# Mutating an antibody Fv against a NifU domain-containing protein

A helical tyrosine, flanked by a proline and a valine, marked the site where the starting antibody Fv met its target, the NifU domain-containing protein of Salacisavirus pssm2. All structures and binding outcomes described here were computed, not measured.

Target sequence: MSDNQYEYLKRQHYLATHMELTEENVVRVLEELAPYVEADGGFLQFVEIEEETGYVKVRLGGACETCAMSAMTLKQGIEKKVMSEIPDCVGVVQVL

Starting Fv: VH: EVKLEESGGGLVQPGGSMKLSCAASGFTVGDVYIDWVRQSPEKGLEWVAEIRSKRRNSAIHYAESVKGRFTVSRDDSKSSVYLQMNSLRAEDTGIYYCSGFVAAYWGQGTLVTVSA VL: QVVLTQSPGIMSASPGEKVTITCSASSSINLIYWFQQKPGTSPKLWIYSTSNLASGVPARFRGSGSGTSYSLTISRMEAEDAATYYCQQDYFTSTTFGGGTKLEIK

Predicted structure:
Amino acid sequence: MSDNQYEYLKRQHYLATHMELTEENVVRVLEELAPYVEADGGFLQFVEIEEETGYVKVRLGGACETCAMSAMTLKQGIEKKVMSEIPDCVGVVQVL
Amino acid sequence: EVKLEESGGGLVQPGGSMKLSCAASGFTVGDVYIDWVRQSPEKGLEWVAEIRSKRRNSAIHYAESVKGRFTVSRDDSKSSVYLQMNSLRAEDTGIYYCSGFVAAYWGQGTLVTVSA
Amino acid sequence: QVVLTQSPGIMSASPGEKVTITCSASSSINLIYWFQQKPGTSPKLWIYSTSNLASGVPARFRGSGSGTSYSLTISRMEAEDAATYYCQQDYFTSTTFGGGTKLEIK
């Protein structure tokens, strides 16, 4: 397999493995992240998708006393992971 | 509290095999994804592999440099992820870490030396 | 695959000097992370989402950049800042790291 064919196949796999922006798919991504947040005494909850903009709303809180990251750092990591798996997601915002 | 602890490193000859363990605590290891990352003086940090949660069908992905030689597995009853390394080469020498949550959590690492 | 190229590979700075470390991406990316690592320890998240300091990071550190060009700056070098710094992205396919910059104190 040539390097060009290999890169093409890797790109096709990437495109085939990324998810549409739906509540079900957002929750699937958050489910792999929440146990880490909860283990440090926090919580991560899906709220909604803002349909007109493509932003995902979450609640993120609780104590992270032994965590290397603040709540803002955790939110940005969550945003990065959601956007990586759901390309149509414009961003993740924290709501109260 | 999240804790990751690697073990199983040591000295091995080229062409040999070694199995590393990543013991996880604070959560059910099958509910999250875990990465293996290695570090050497020559190349710095290098991602090696990931294993996804059970809900993601425990999907496993490898860096091209290790594909076909390394195998990841998970045992929920021991709260552990494993890296089976076969056909080892000198360039596989380094400190091997397991990490999680977008590289926010890291273990202390275990040293693997591949030398004749 | 996105390749991250850090420059310089090694540098020295005296106390009080301004330090700039660069990280160039082979393709445009959205965010960069920086990790600090001292000998005998695991890497620590230092700067996240390009410009935000992780908890406990001194205010003399600054991150900036966009697209293919990113940097970490220390306004006034201190002895405790001597460490290896890695940039990292995981926007495309998989996580990739820069090759690292070893920062030494003179």
């Amino acid at each position: 397999m040539s390097d060009n064919q290999y890169e093409y196949l890797k790109r096709q796999h990437y495109l085939a493995t990324h998810m549409e922006l739906t509540e079900e798919n957002v929750v699937r991504v958050l489910e792999e992240l929440a146990p880490y947040v909860e283990a440090d005494g926090g919580f991560l909850q899906f709220v909604e998708i803002e349909e007109e903009t493509g932003y995902v709303k979450v609640r993120l809180g609780g104590a992270c006393e032994t965590c290397a990251m603040s709540a803002m750092t955790l939110k940005q990591g969550i945003e990065k992971k959601v956007m990586s798996e759901i390309p149509d997601c414009v961003g993740v915002v924290q709501v109260l | 509290e999240v804790k990751l602890e690697e073990s199983g490193g040591g000295l091995v000859q080229p062409g040999g095999s070694m199995k590393l363990s990543c013991a996880a605590s604070g959560f059910t290891v099958g509910d999250v994804y875990i990465d293996w990352v290695r570090q050497s003086p020559e190349k710095g940090l290098e991602w090696v592999a990931e294993i996804r949660s059970k809900r993601r069908n425990s999907a496993i992905h490898y860096a091209e440099s290790v594909k076909g030689r390394f195998t990841v597995s998970r045992d929920d009853s021991k709260s552990s992820v494993y890296l089976q390394m076969n056909s080892l080469r000198a360039e596989d020498t380094g400190i091997y870490y397991c990490s999680g949550f977008v590289a926010a959590y890291w273990g202390q690492g275990t040293l693997v030396t591949v030398s004749a | 695959q996105v390749v991250l190229t850090q420059s310089p590979g090694i540098m020295s700075a005296s106390p009080g000097e301004k330090v700039t470390i660069t990280c160039s991406a082979s393709s445009s990316i959205n965010l960069i992370y920086w990790f600090q690592q001292k000998p005998g320890t695991s890497p620590k998240l230092w700067i996240y989402s390009t410009s935000n300091l992780a908890s406990g990071v001194p205010a003399r550190f600054r991150g900036s950049g966009s697209g293919t060009s990113y940097s970490l700056t220390i306004s006034r070098m201190e002895a405790e800042d001597a460490a290896t710094y890695y940039c990292q992205q995981d926007y495309f396919t998989s996580t990739t790291f820069g090759g690292g910059t070893k920062l030494e104190i003179k």

Numbering runs sequentially along each chain. Binder residues are marked HC (heavy chain) or LC (light chain), and unmarked residues belong to the target.

## HC V32F

Introduced into the starting binder, HC V32F was a large predicted setback. The CDR-H1 valine had packed against Pro35 and Tyr36. The mutant could not be placed reliably, perhaps because the ring was too bulky.

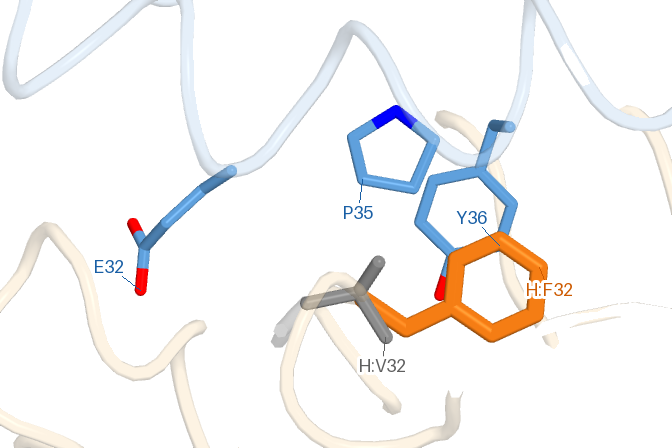
HC V32F overlaid on the earlier pose near Glu32, Pro35 and Tyr36, with the old side chain gray, the new one orange and target residues blue. In every panel, a dashed line is a polar contact in that particular model; only those that persist from model to model count as bonds in the text.

## HC D31K and LC A54M

The HC D31K, LC A54M mutant performed better than the running best in prediction and replaced it. HC Lys31 only grazed Pro35, where aspartate had packed, but brought positive charge near Glu31 and Glu32. In CDR-L2, methionine reached Gln76, whereas alanine had lacked a steady partner. Either mutation could have been responsible.

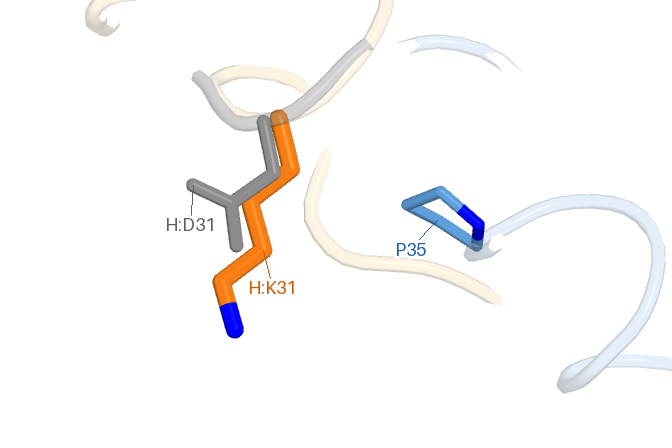
HC D31K beside Pro35.

## HC G100S and LC F92L

With HC G100S and LC F92L, predicted binding fell far below the running best. The CDR-H3 serine hydrogen-bonded to Tyr36, which glycine had only brushed, but HC Tyr105 lost Asp40 and Met69. The CDR-L3 leucine kept phenylalanine's contact with His13. Adding a side chain beside Tyr36 may have disturbed CDR-H3.

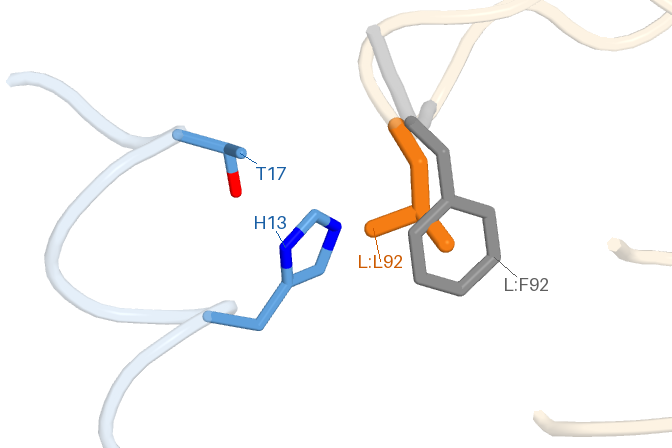
LC F92L near His13 and Thr17.

## HC R52K

According to the model, HC R52K likely diminished binding. The CDR-H2 arginine had formed salt bridges with Glu32 and Glu85, while lysine held only Glu85. Spanning the two carboxylates apparently required arginine's longer, broader head.

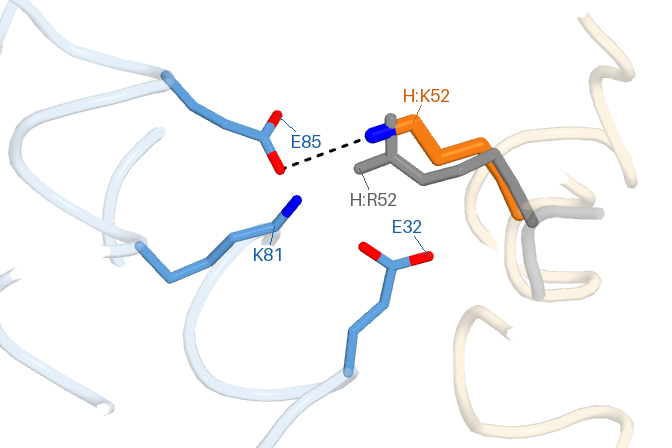
HC R52K among Glu32, Lys81 and Glu85.

## HC Y33E, HC R55S, LC N30R and LC F92L

Together, HC Y33E, HC R55S, LC N30R and LC F92L were a predicted improvement, and all were carried forward. HC Glu33 replaced packing on Glu32 and Lys81 with a salt bridge to Lys81, despite the like charge of Glu32. HC Ser55 gave up a bridge to Glu31.

In CDR-L1, where asparagine had merely skimmed Pro87, arginine packed on it and hydrogen-bonded to the Met83 and Ser84 backbone. LC residue 92 moved from His13 to Thr17. The new polar contacts plausibly outweighed the loss, although no mutation was isolated.

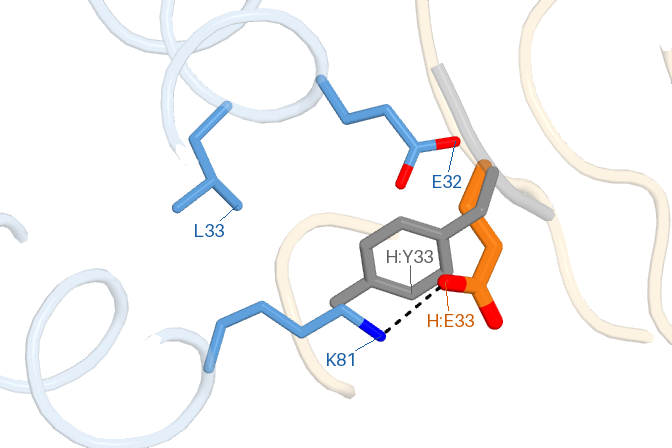
HC Y33E near Glu32, Leu33 and Lys81.

## LC Y48K

Introduced into this binder, LC Y48K was a major setback for predicted binding. The framework tyrosine had lain across Gln76, Glu79 and Lys80 and hydrogen-bonded to Glu79. Lysine formed a salt bridge with Glu79 but packed only on Gln76, suggesting that charge could not replace the ring's broad contact.

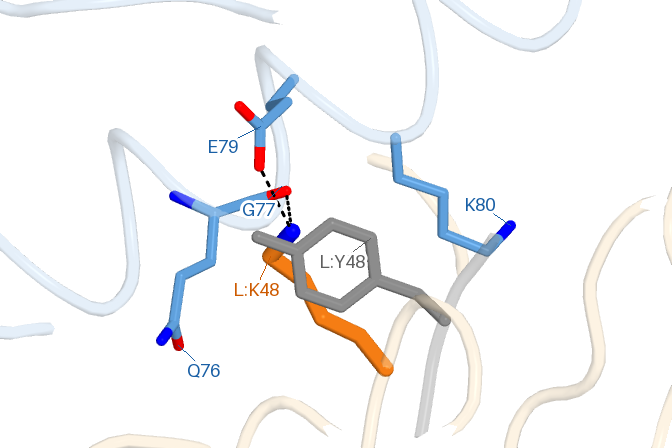
LC Y48K beside Gln76, Glu79 and Lys80.

## LC Y91S

The LC Y91S mutant was predicted to perform on par with the running best, which was retained. Serine lost the CDR-L3 tyrosine's packing on His18, while LC Asp90 gained a salt bridge to Lys80. The ring appeared dispensable.

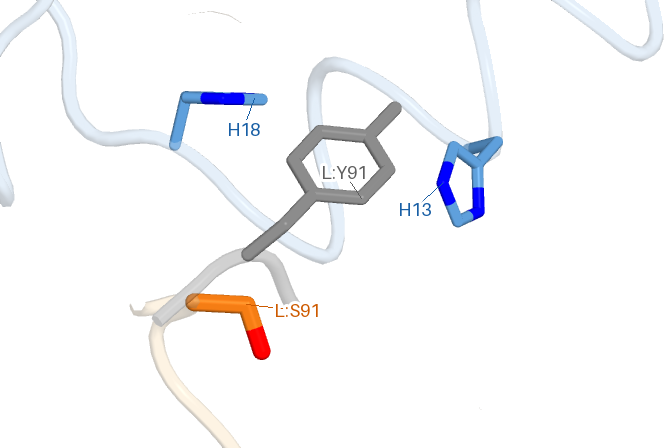
LC Y91S near His13 and His18.

## HC R56S and LC L92T

The form carrying HC R56S and LC L92T fared worse than the running best in the model. The CDR-H2 arginine had packed on Arg28 and Glu32 and bridged to Glu32 and Glu85; serine offered just a hydrogen bond to Glu32. LC Thr92 kept Thr17 and added His18, so the lost salt bridges seemed the likelier cause.

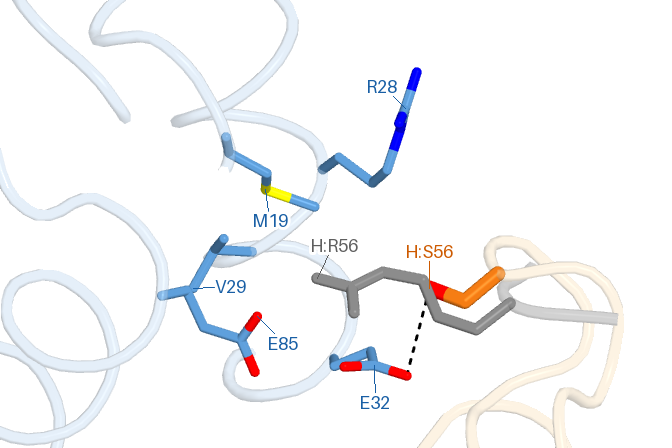
HC R56S near Arg28, Glu32 and Glu85.

## HC F27V, HC G100K, HC F101W and LC S55H

By the model's account, HC F27V, HC G100K, HC F101W and LC S55H likely weakened binding severely. HC Phe101 had nestled among Leu33, Tyr36, Met69, Leu74, Gly77 and Ile78; tryptophan retained only Leu33 and Gly77. HC Lys100 pressed on Tyr36, while HC Val27 kept Pro35 but lost Tyr36 and Ala39. LC His55 preserved serine's contacts. Crowding in CDR-H3 and lost CDR-H1 packing may both have contributed.

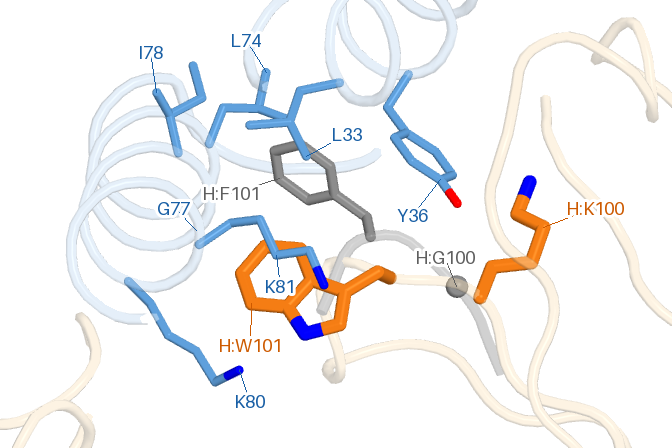
HC F101W and HC G100K near Leu33, Tyr36, Leu74 and Ile78.

## LC Y91D

LC Y91D was a neutral change for predicted binding and was not kept. Like serine, aspartate left His18 and found no steady partner, again suggesting a tolerant position.

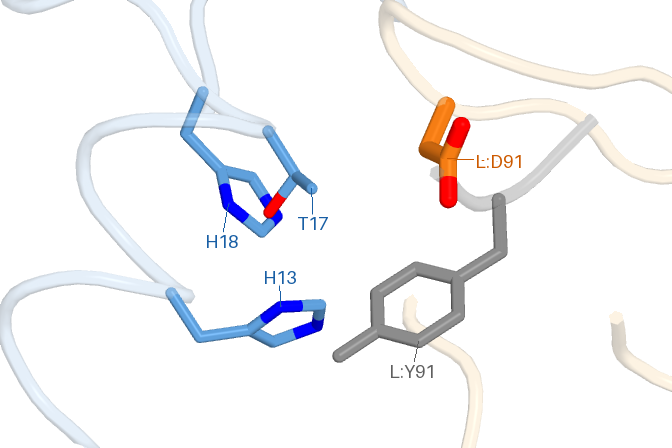
LC Y91D near His13, Thr17 and His18.

## HC K31S, HC G100K, HC F101L and LC Y91F

The mutant combining HC K31S, HC G100K, HC F101L and LC Y91F performed far worse than the running best in prediction. The original residues had touched Pro35, Tyr36, the hydrophobic pocket and His18, respectively. No dependable pose emerged to explain the result, although every mutant replacing HC Gly100 had fared very poorly.

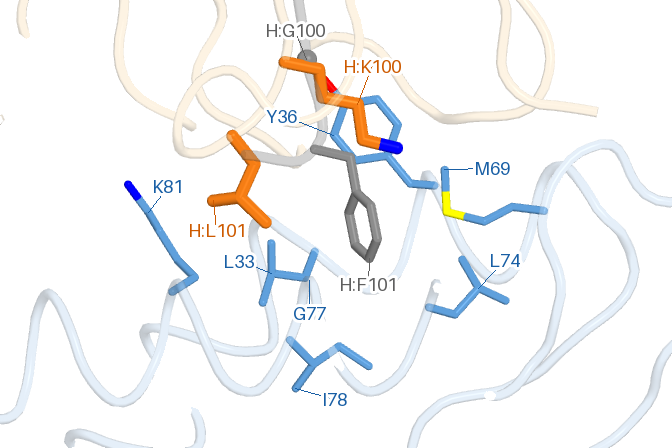
HC F101L and HC G100K overlaid on the earlier pose near Leu33, Tyr36 and Leu74.

## HC R52K with HC Glu33 present

In this newer background, the HC R52K form was predicted to bind less well than the running best. Lysine again kept Glu85 and lost Glu32, reinforcing the inference that bridging both mattered.

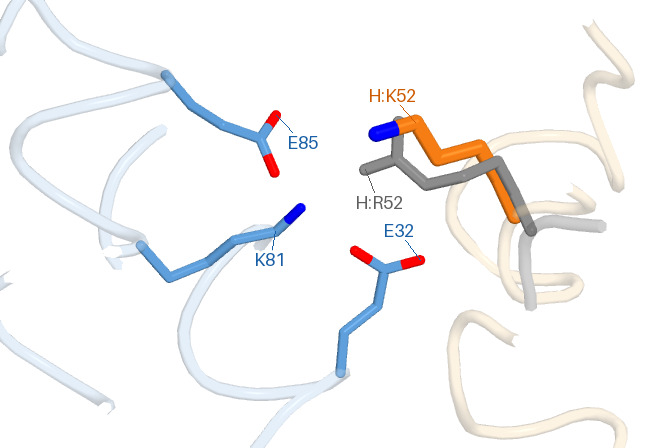
HC R52K near Glu32, Lys81 and Glu85.

## HC F101L and LC Y33I

The model indicated that HC F101L with LC Y33I likely reduced binding. Leucine kept Leu33 and Tyr36 but lost Met69, Leu74, Gly77 and Ile78. The CDR-L1 isoleucine packed on Lys80 as tyrosine had, making an underfilled pocket the more probable explanation.

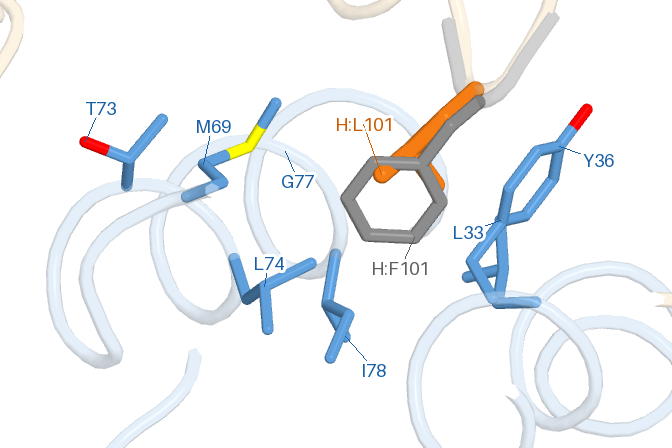
HC F101L among Leu33, Tyr36, Met69, Leu74 and Ile78.

## LC Y48F

Introduced into this binder, LC Y48F was a setback for computed binding. The ring still met Gln76 and Glu79, but the hydrogen bond to Glu79 and packing on Lys80 disappeared. As this cost less than lysine had, both ring and hydroxyl appeared to contribute.

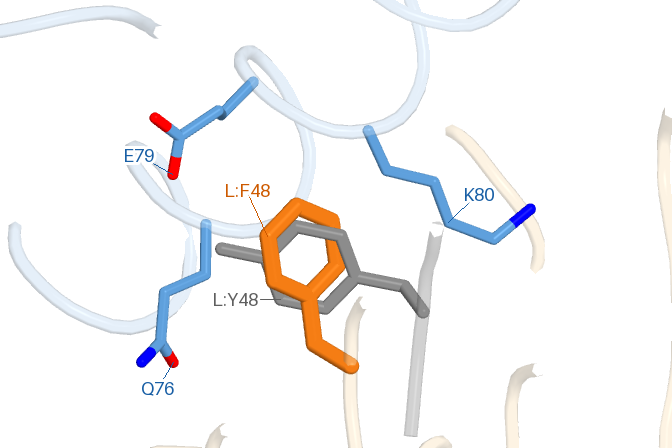
LC Y48F beside Gln76, Glu79 and Lys80.

## HC S53Y and HC R56N

The HC S53Y, HC R56N mutant fell short of the running best in prediction. Tyrosine still packed on Glu32 but lacked serine's hydrogen bonds to it, and asparagine kept none of arginine's contacts. Both mutations probably loosened CDR-H2's hold on the acidic patch.

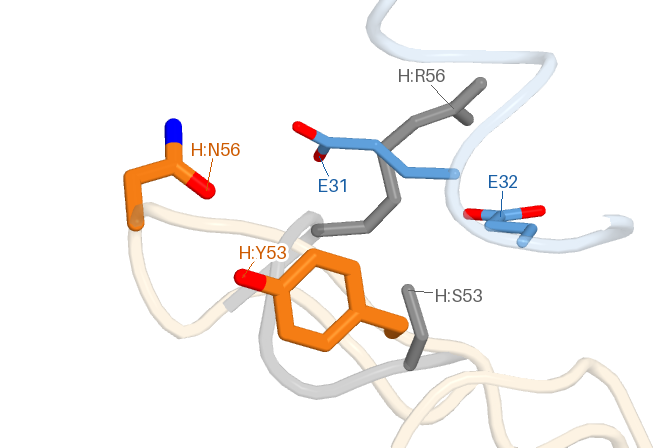
HC R56N and HC S53Y near Glu31 and Glu32, with the old binder overlaid on the new pose.

## HC S53R and LC S55N

The form with HC S53R and LC S55N was modelled as far worse than the running best. Despite its complementary charge, arginine merely packed on Glu32, forfeiting serine's hydrogen bonds. LC Asn55 retained the Met72 packing and its backbone hydrogen bond to Gln76. Bulk at HC position 53 was therefore the likelier problem.

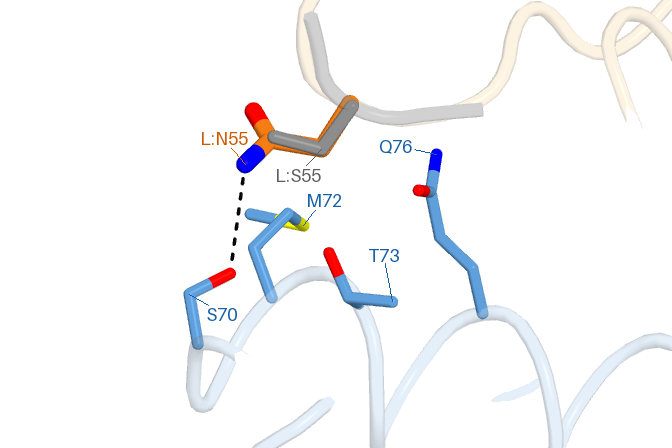
LC S55N near Ser70, Met72, Thr73 and Gln76.

## HC V102A

According to the model, HC V102A likely enhanced binding, and it joined the running best. The CDR-H3 alanine kept valine's packing on Lys80 and Lys81 and added a backbone hydrogen bond to Lys80. The smaller side chain may have let the loop settle closer.

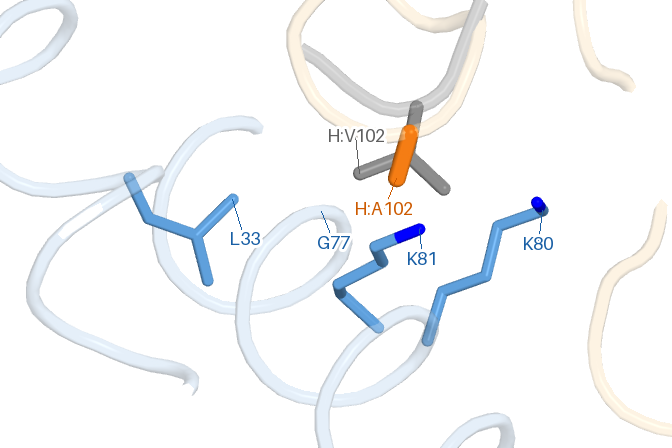
HC V102A near Gly77, Lys80 and Lys81.

## HC K31R and HC I34F

HC K31R and HC I34F together left predicted binding about the same and were not adopted. Arginine kept the Pro35 contact and added a salt bridge to Glu38, while phenylalanine, like isoleucine, scarcely reached Tyr36. HC Phe27 lost Ala39, possibly offsetting the gain.

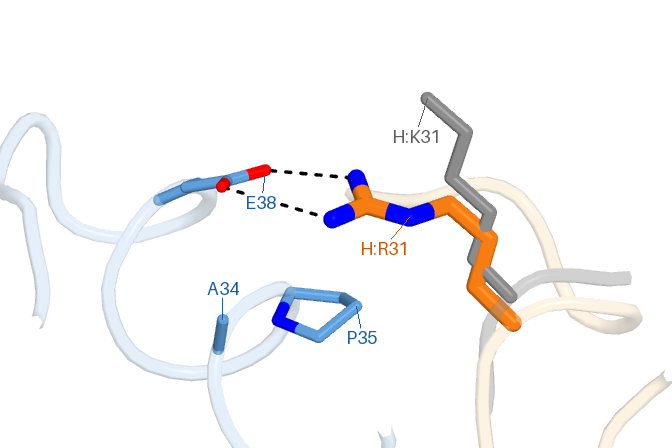
HC K31R near Ala34, Pro35 and Glu38.

## The resulting design and the target's preferences

The best design carried HC D31K, Y33E, R55S and V102A with LC N30R, A54M and F92L. Its interface was modelled confidently, and its predicted binding far exceeded that of the starting Fv.

Final Fv: VH: EVKLEESGGGLVQPGGSMKLSCAASGFTVGKVEIDWVRQSPEKGLEWVAEIRSKSRNSAIHYAESVKGRFTVSRDDSKSSVYLQMNSLRAEDTGIYYCSGFAAAYWGQGTLVTVSA VL: QVVLTQSPGIMSASPGEKVTITCSASSSIRLIYWFQQKPGTSPKLWIYSTSNLMSGVPARFRGSGSGTSYSLTISRMEAEDAATYYCQQDYLTSTTFGGGTKLEIK

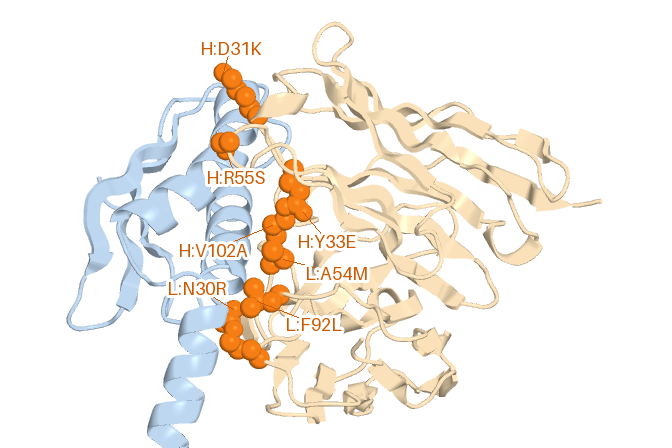
The final complex, with the target pale blue, the binder pale orange and the mutated side chains as orange spheres.

The predictions favored a closely fitted hydrophobic core: HC Phe101 among Leu33, Tyr36, Leu74 and Ile78, flanked by small HC Gly100 and HC Ala102, with HC Phe27 and HC Val32 on Pro35 and Tyr36. The acidic patch of Glu32 and Glu85 suited arginines at HC 52 and 56 and a small, hydrogen-bonding serine at HC 53. The helix bearing Gln76, Glu79 and Lys80 preferred tyrosine at LC 48. HC Lys31, HC Glu33, LC Arg30 and LC Met54 arrived in favorable combinations, without individual proof, while LC 91 tolerated substitution.

The predictions argued against bulk at HC 32 or 53, shortening the CDR-H2 arginines, and removing the ring or hydroxyl of LC Tyr48. Replacing HC Gly100 or HC Phe101 was also disfavored, although these positions were only tested alongside other mutations.